The starting design is a nanobody modelled against a thioredoxin family protein from Microbacteriaceae, and it sits mostly on the target's loops.

Target: MKIEVLHIDDCPNWEAAGVRVKEALAELGDVSTVVDFRLLSTPDEAARTPFAGSPTISVDGEDLFPSEGRTSDLACRIYFTPDGLAGLPTVQQLIEAIEHHEH

Starting nanobody: QVQLQESGGGLVQAGGSLRLSCAASGRISSNALMGWYRQAPGKERELVATIMSNGYARYADSVRGRFTIARDNAKNTVYLQMNSLNPEDTAVYYCNAADNPLGSDEVYEYWGQGTQVTVSS

Structure prediction before any mutation:
Amino acid sequence: MKIEVLHIDDCPNWEAAGVRVKEALAELGDVSTVVDFRLLSTPDEAARTPFAGSPTISVDGEDLFPSEGRTSDLACRIYFTPDGLAGLPTVQQLIEAIEHHEH
Amino acid sequence: QVQLQESGGGLVQAGGSLRLSCAASGRISSNALMGWYRQAPGKERELVATIMSNGYARYADSVRGRFTIARDNAKNTVYLQMNSLNPEDTAVYYCNAADNPLGSDEVYEYWGQGTQVTVSS
């Protein structure tokens, strides 16, 4: 399982996203999965990924939170969460999404 | 400062139609999420519809098939076409814009003052 946090410079939530992903993995008992950070600097770079705004969390090359918002525009992402609209998914959302992705 | 101005509310008979408009003024990112919420007397505010800048729309189950949200990005304006209205659609309808601008770690939400929609039986 390969996890990447796709991000851009002007959206500062990427580090917090990484922390939450690591918390979710720990709750699932996964101590071996490495979380990589991938900086996207151009629209062409974004277009080669499942990027849907910064941060996007991909697992094995797929957006962990599938949406119709895939874009090459270098923009910040809005997540629907149980606590309202936010720049990051919750740890619980990450746990559930990673668990559904794993076979 | 972003301001949202709703219009188009009013009194309509059951089965009728209304079209709501909401114009945003001020600086808002081109990728902001826009939408409509409603609040009936004695109830919590609920989502009605949202629309992304690329035109992708989401609807509450209670309005799907009857309401259509549309967006004019050039005018920063969102519309709600409400068809087949019934008395349970009676509420104050609020325009919402959610923005996560470059350089920010927060989503900012902006709300209109609301427009009353009353559906008589």

Residues are numbered sequentially along each chain, without an antibody scheme. The binder's Leu33 in CDR1 and Val107 in CDR3 share a hydrophobic patch formed by target Ile78, Phe80 and Leu85. CDR2 lies against target Glu68 and Gly69, while CDR3 reaches target Asp10 and Asn13. Every structure and outcome here is a computed prediction, untested by experiment. Each step applies swaps to the template, the best binder so far.

Problem: Is p.Arg58Ser/p.Gly103Asn/p.Ser104Thr deleterious to binding of the target?

Solution: Yes, it is predicted to be severely deleterious. In the template, Arg58 rests on target Phe80, Gly103 makes a backbone hydrogen bond with target Asp10, and Ser104 only grazes the surface. The variant has no reliable pose, so no single swap can be blamed.

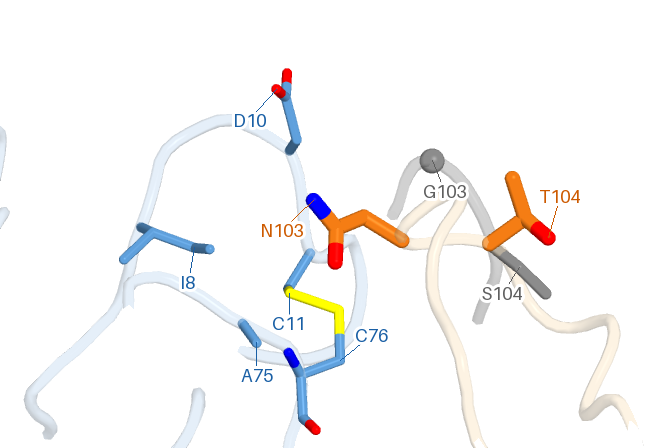
The p.Gly103Asn/p.Ser104Thr swaps near target Asp10 and Cys11, with old side chains gray, new ones orange and target residues blue. In every panel, a dashed line is a polar contact in that particular model; the text counts only contacts that most of the models share.

Problem: Any binding penalty from p.Met52Arg/p.Asn54Tyr?

Solution: None; the prediction is a bonus, and this becomes the template. In CDR2, Met52 merely leaned on target Gly69, whereas Arg52 forms a salt bridge with target Glu68 and hydrogen-bonds to the backbone of target Ile78. Tyr54 keeps asparagine's bond to the target Glu68 backbone and adds contact with target Arg70 and Thr71. Either swap could be responsible.

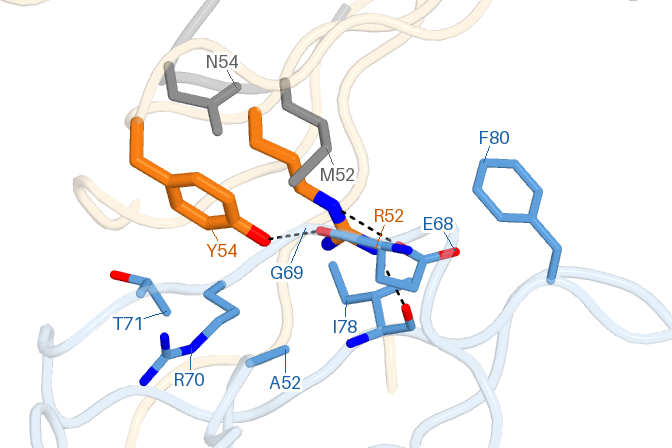
The p.Met52Arg/p.Asn54Tyr swaps with target Glu68, Arg70, Thr71 and Ile78.

Problem: Would p.Leu33Phe/p.Ser53Pro/p.Gly103Pro hurt how this binder sticks to the target?

Solution: Yes, it is predicted to hurt badly. Leu33 nestled against target Ile78 and Phe80, Ser53 skimmed target Asp73, and Gly103 bonded to target Asp10. No dependable pose emerges. Phenylalanine might crowd the patch, or the prolines, rigid and lacking an amide hydrogen, might distort their loops.

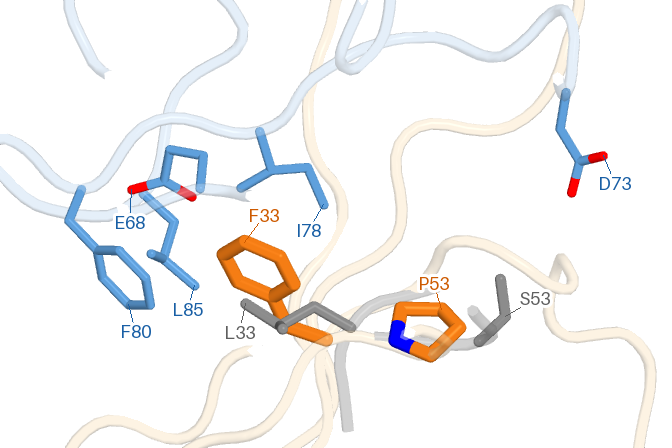
The p.Leu33Phe/p.Ser53Pro swaps with target Asp73, Ile78 and Phe80.

Problem: Does binding survive p.Tyr56His/p.Ser104Phe intact?

Solution: No, predicted binding weakens. His56 keeps tyrosine's hydrogen bond to the target Ser67 backbone but packs less widely. Phe104 settles on target Pro12, which serine only brushed. Binder Leu102 and Gly103 lose target Asp10, and new CDR3 bonds, including a salt bridge from Asp105 to target Arg20, apparently do not compensate.

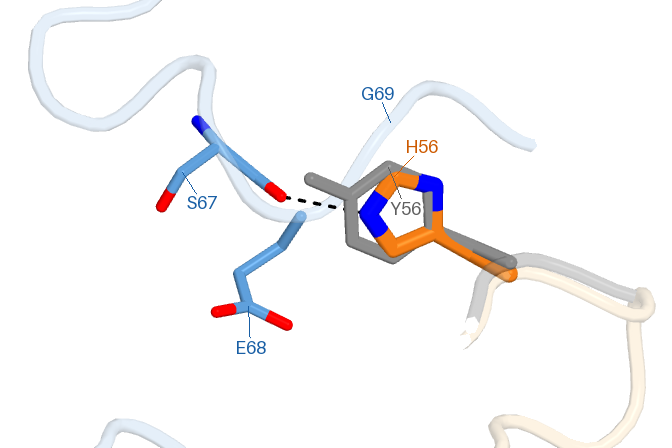
The p.Tyr56His swap with target Ser67, Glu68 and Gly69.

Problem: Could you advise whether p.Leu33Val weakens or strengthens the binder's grip?

Solution: It weakens the modelled grip. Leucine spans target Ile78 and Phe80, but valine reaches only Ile78. Being hydrophobic seems insufficient here without the length to cover the patch.

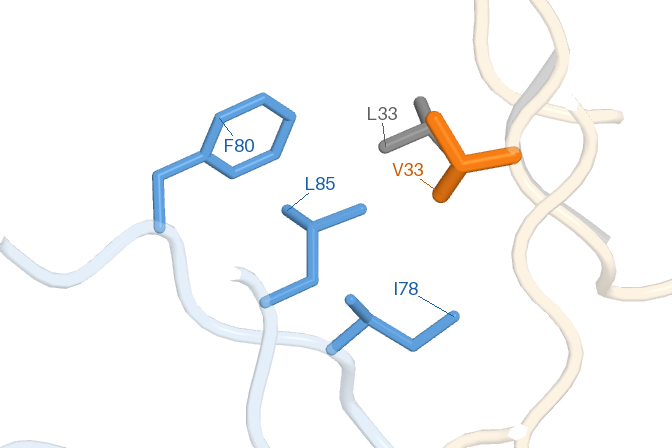
The p.Leu33Val swap with target Ile78, Phe80 and Leu85.

Problem: If we introduce p.Tyr54Asn, should we expect the binder to improve?

Solution: No, expect no meaningful change, so the template keeps Tyr54. The restored asparagine still bonds to the target Glu68 backbone, while giving up target Arg70 and Thr71. This variant isolates Arg52, suggesting that arginine, with its charge matched to target Glu68, supplied most of the earlier gain.

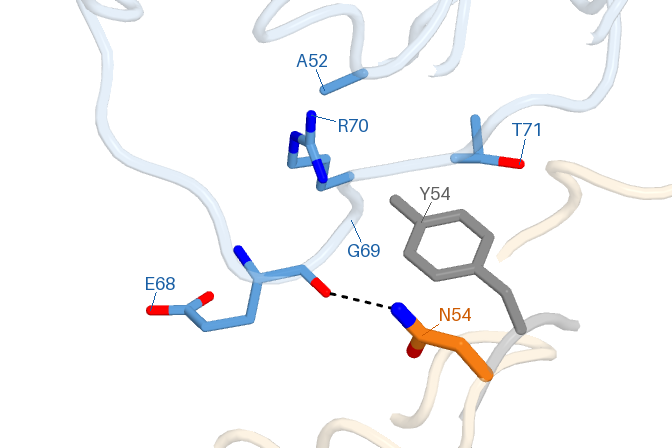
The p.Tyr54Asn swap with target Glu68, Arg70 and Thr71.

Problem: Is p.Tyr56Gly deleterious to binding?

Solution: No, it is predicted to be advantageous, and it joins the template. Tyr56 lay along target Ser67 to Gly69 and bonded to the Ser67 backbone; glycine hardly meets the target. Binder Tyr54 also loses its hydrogen bond, while Arg58 now packs against target Glu68. Removing the ring may give that arginine room, though the contacts do not fully explain the gain.

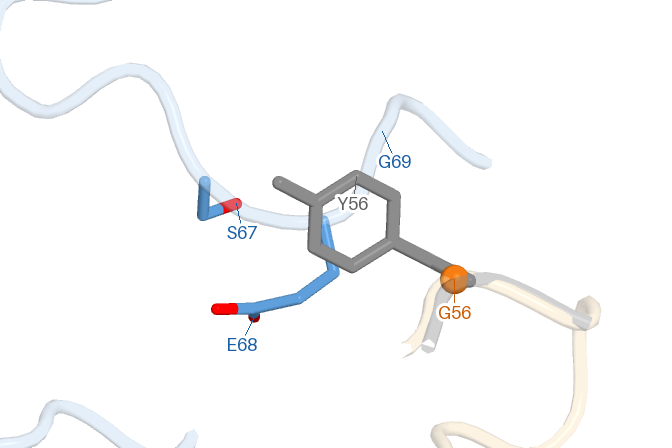
The p.Tyr56Gly swap with target Ser67, Glu68 and Gly69.

Problem: Any binding penalty from p.Ser53Asn?

Solution: None predicted, and no bonus either, so Ser53 stays. Serine has no lasting contact, whereas asparagine hydrogen-bonds to target Asp73. Such a bond may do little more than replace bonds to water.

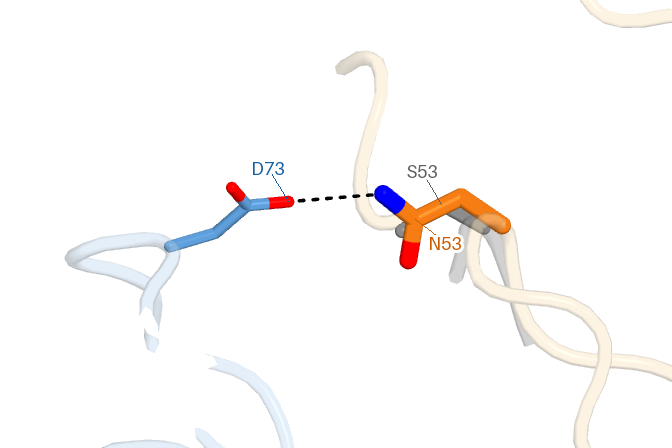
The p.Ser53Asn swap with target Asp73.

Problem: Would p.Asn100Leu/p.Leu102Tyr/p.Asp105Ile hurt how the binder sticks?

Solution: No, it should help, according to the prediction, and all three CDR3 swaps enter the template. Leu100 keeps asparagine's contact with target Cys76 and Ile78 but forfeits a bond to the target Arg77 backbone. Leu102 touched only target Asp10; Tyr102 also covers target Cys11, Ala75 and Cys76 and bonds to the target Leu74 backbone. Ile105 rests on target Pro12 and Asn13, which aspartate only grazed. Broader nonpolar contact plausibly helps, but the credit cannot be divided.

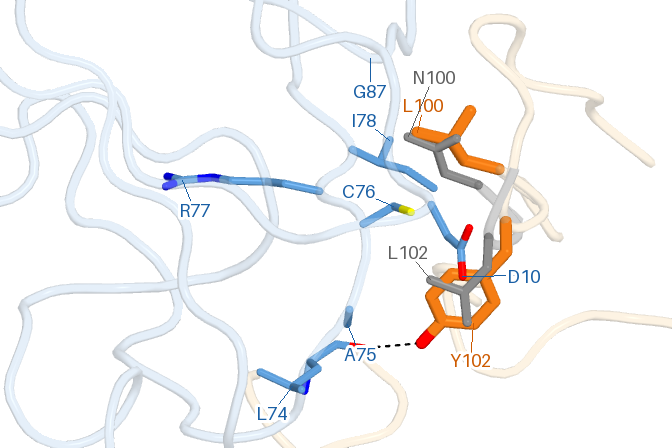
The p.Asn100Leu/p.Leu102Tyr swaps with target Asp10, Leu74, Cys76 and Ile78.

Problem: Does binding survive p.Tyr102Val intact?

Solution: No, it weakens in the model. Valine retains only target Asp10, losing tyrosine's other packing and its bond to target Leu74. A short, branched side chain seems to fill this site poorly.

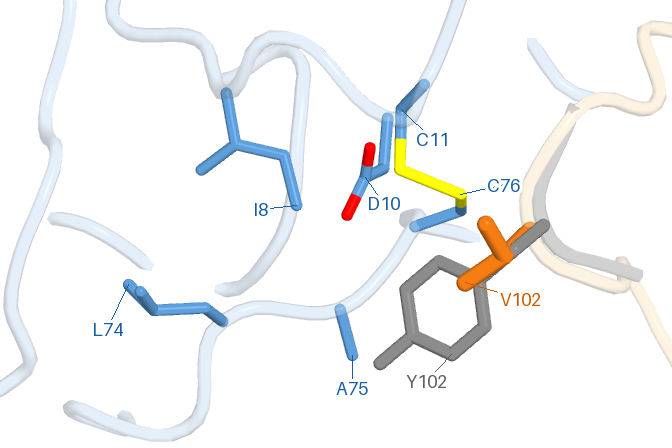
The p.Tyr102Val swap with target Asp10, Cys11, Leu74 and Cys76.

Problem: Does p.Leu33Thr/p.Tyr102Gly/p.Ile105Val weaken or strengthen the grip?

Solution: It greatly weakens the predicted grip. Thr33 scarcely reaches the hydrophobic patch, and Gly102 leaves tyrosine's site nearly empty. Val105 preserves isoleucine's packing on target Pro12 and Asn13, so the first two swaps are the likelier causes.

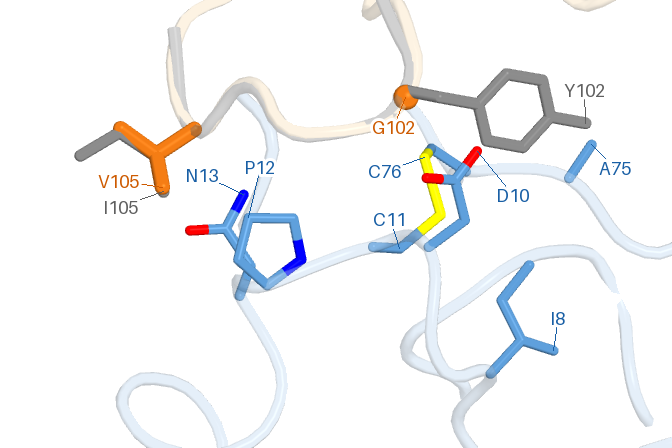
The p.Tyr102Gly/p.Ile105Val swaps with target Asp10, Pro12, Asn13 and Cys76.

Problem: If we introduce p.Leu100Trp/p.Ser104Ile/p.Ile105Leu, should we expect improvement?

Solution: No, expect a steep decline. Leu100 sat against target Cys76 and Ile78, with Ile105 and, faintly, Ser104 meeting target Pro12 and Asn13. Tryptophan may be too bulky for its site, but the variant's pose is too uncertain to tell.

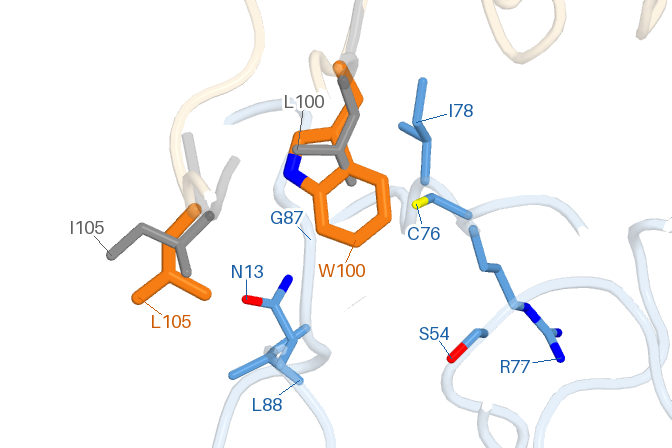
The p.Leu100Trp/p.Ile105Leu swaps with target Asn13, Cys76 and Ile78.

Problem: Is p.Asn31His/p.Tyr102Leu/p.Ile105Ser deleterious to binding?

Solution: No, it is predicted to be neutral, and the template stands. His31 trades asparagine's bond to the target Cys76 backbone for contact with target Ala75. Leu102 holds only target Asp10, and Ser105 replaces packing with a backbone bond to target Asn13. Tyrosine is therefore dispensable in this combination, although contacts alone do not explain why leucine fares better than valine did.

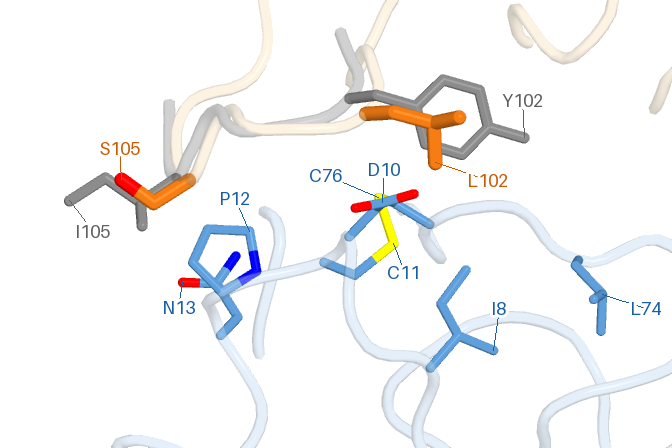
The p.Tyr102Leu/p.Ile105Ser swaps with target Asp10, Pro12 and Asn13.

Problem: Any binding penalty from p.Asn31Met?

Solution: The prediction shows neither penalty nor bonus, so Asn31 remains. Methionine gives up the packing and hydrogen bond at target Cys76 and finds no stable partner, while binder Ala32 picks up target Ile78. Asparagine's bond appears expendable.

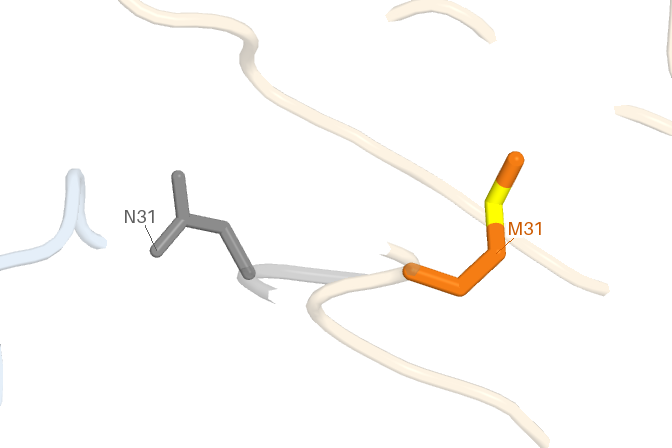
The p.Asn31Met swap, with the old binder laid onto the new pose and no target residue near enough to draw.

Problem: Would p.Tyr102Met/p.Glu109Leu hurt how the binder sticks?

Solution: Yes, it is predicted to hurt. Met102 touches target Ile8 and Asp10 but loses target Cys11, Ala75, Cys76 and the bond to Leu74. Leu109 rests on target Leu85 just as glutamate did. Position 102 is the likelier cause, though neither swap is tested alone.

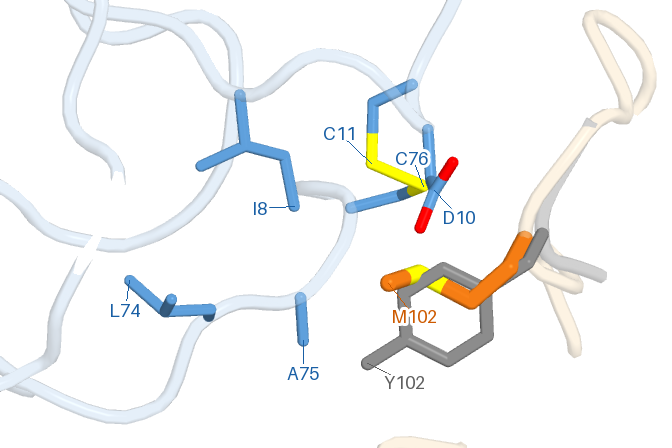
The p.Tyr102Met swap with target Ile8, Asp10, Leu74 and Cys76.

Problem: Does binding survive p.Arg58Tyr/p.Tyr102His/p.Gly103Ile intact?

Solution: No, predicted binding falls sharply. Arg58 had a salt bridge with target Glu68, a hydrogen bond to target Ser67 and contact with target Phe80; tyrosine keeps none. His102 bonds to target Asp10 and Leu74 but covers less surface, and Ile103 retains glycine's backbone bond. Losing the charge pair is a plausible cause, but not an isolated one.

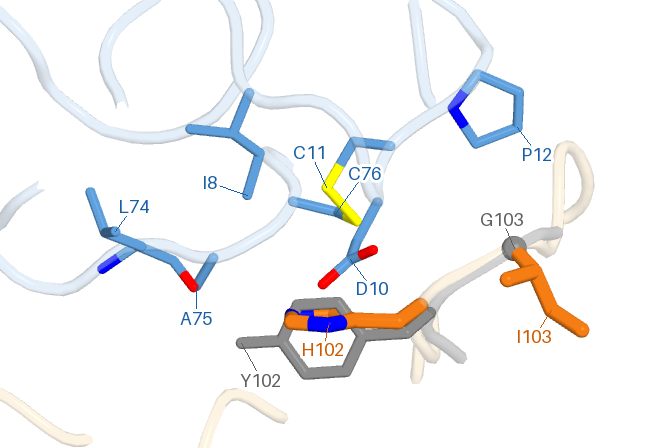
The p.Tyr102His/p.Gly103Ile swaps with target Asp10, Cys11 and Leu74.

Problem: Does p.Leu33Asn weaken or strengthen the grip?

Solution: It weakens the computed grip. Leucine contacts target Ile78, Phe80 and Leu85, while asparagine only skims the first two. Binder Leu47 also loses target Phe80, and Arg52 sits near the like charge of target Arg77. A polar amide seems ill suited to this oily surface.

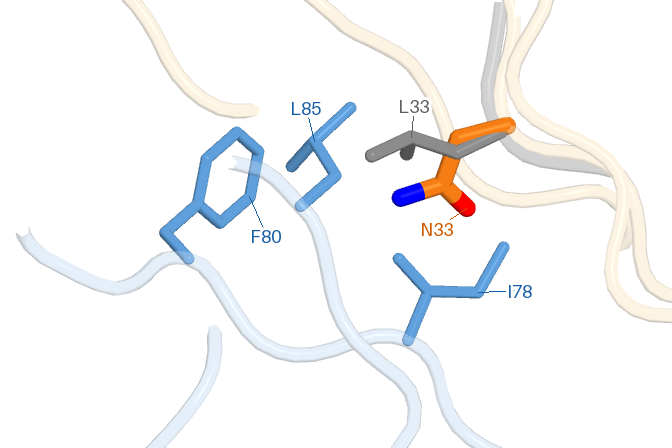
The p.Leu33Asn swap with target Ile78, Phe80 and Leu85.

The best design overall carries p.Met52Arg/p.Asn54Tyr/p.Tyr56Gly/p.Asn100Leu/p.Leu102Tyr/p.Asp105Ile. It is predicted to be far better than the start, with a confidently modelled interface.

Final nanobody: QVQLQESGGGLVQAGGSLRLSCAASGRISSNALMGWYRQAPGKERELVATIRSYGGARYADSVRGRFTIARDNAKNTVYLQMNSLNPEDTAVYYCNAADLPYGSIEVYEYWGQGTQVTVSS

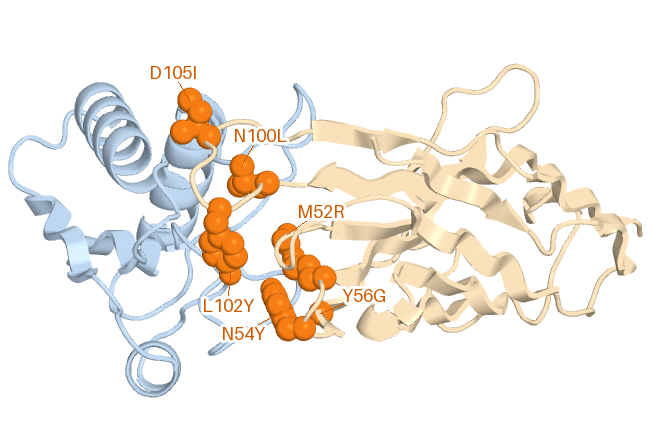
The final complex, with the target pale blue, the binder pale orange and side chains that differ from the start as orange spheres.

For this target, the predictions favor hydrophobic cover over its Ile78, Phe80 and Leu85, provided by binder Leu33 with Leu47, Leu100 and Val107. They favor positive charge beside target Glu68, from binder Arg52 and Arg58, and glycine at binder position 56. In CDR3 they favor Tyr102 reaching from target Asp10 to Cys76, though leucine serves in one combination, and Gly103 bonding to the target backbone. Binder positions 31, 54 and 105 appear more tolerant.

The predictions argue against shorter or polar side chains at binder position 33 and small ones at 102. Every variant that replaces binder Arg58, Gly103 or Ser104 also fares worse, but always alongside other swaps, so keeping those three is a precaution.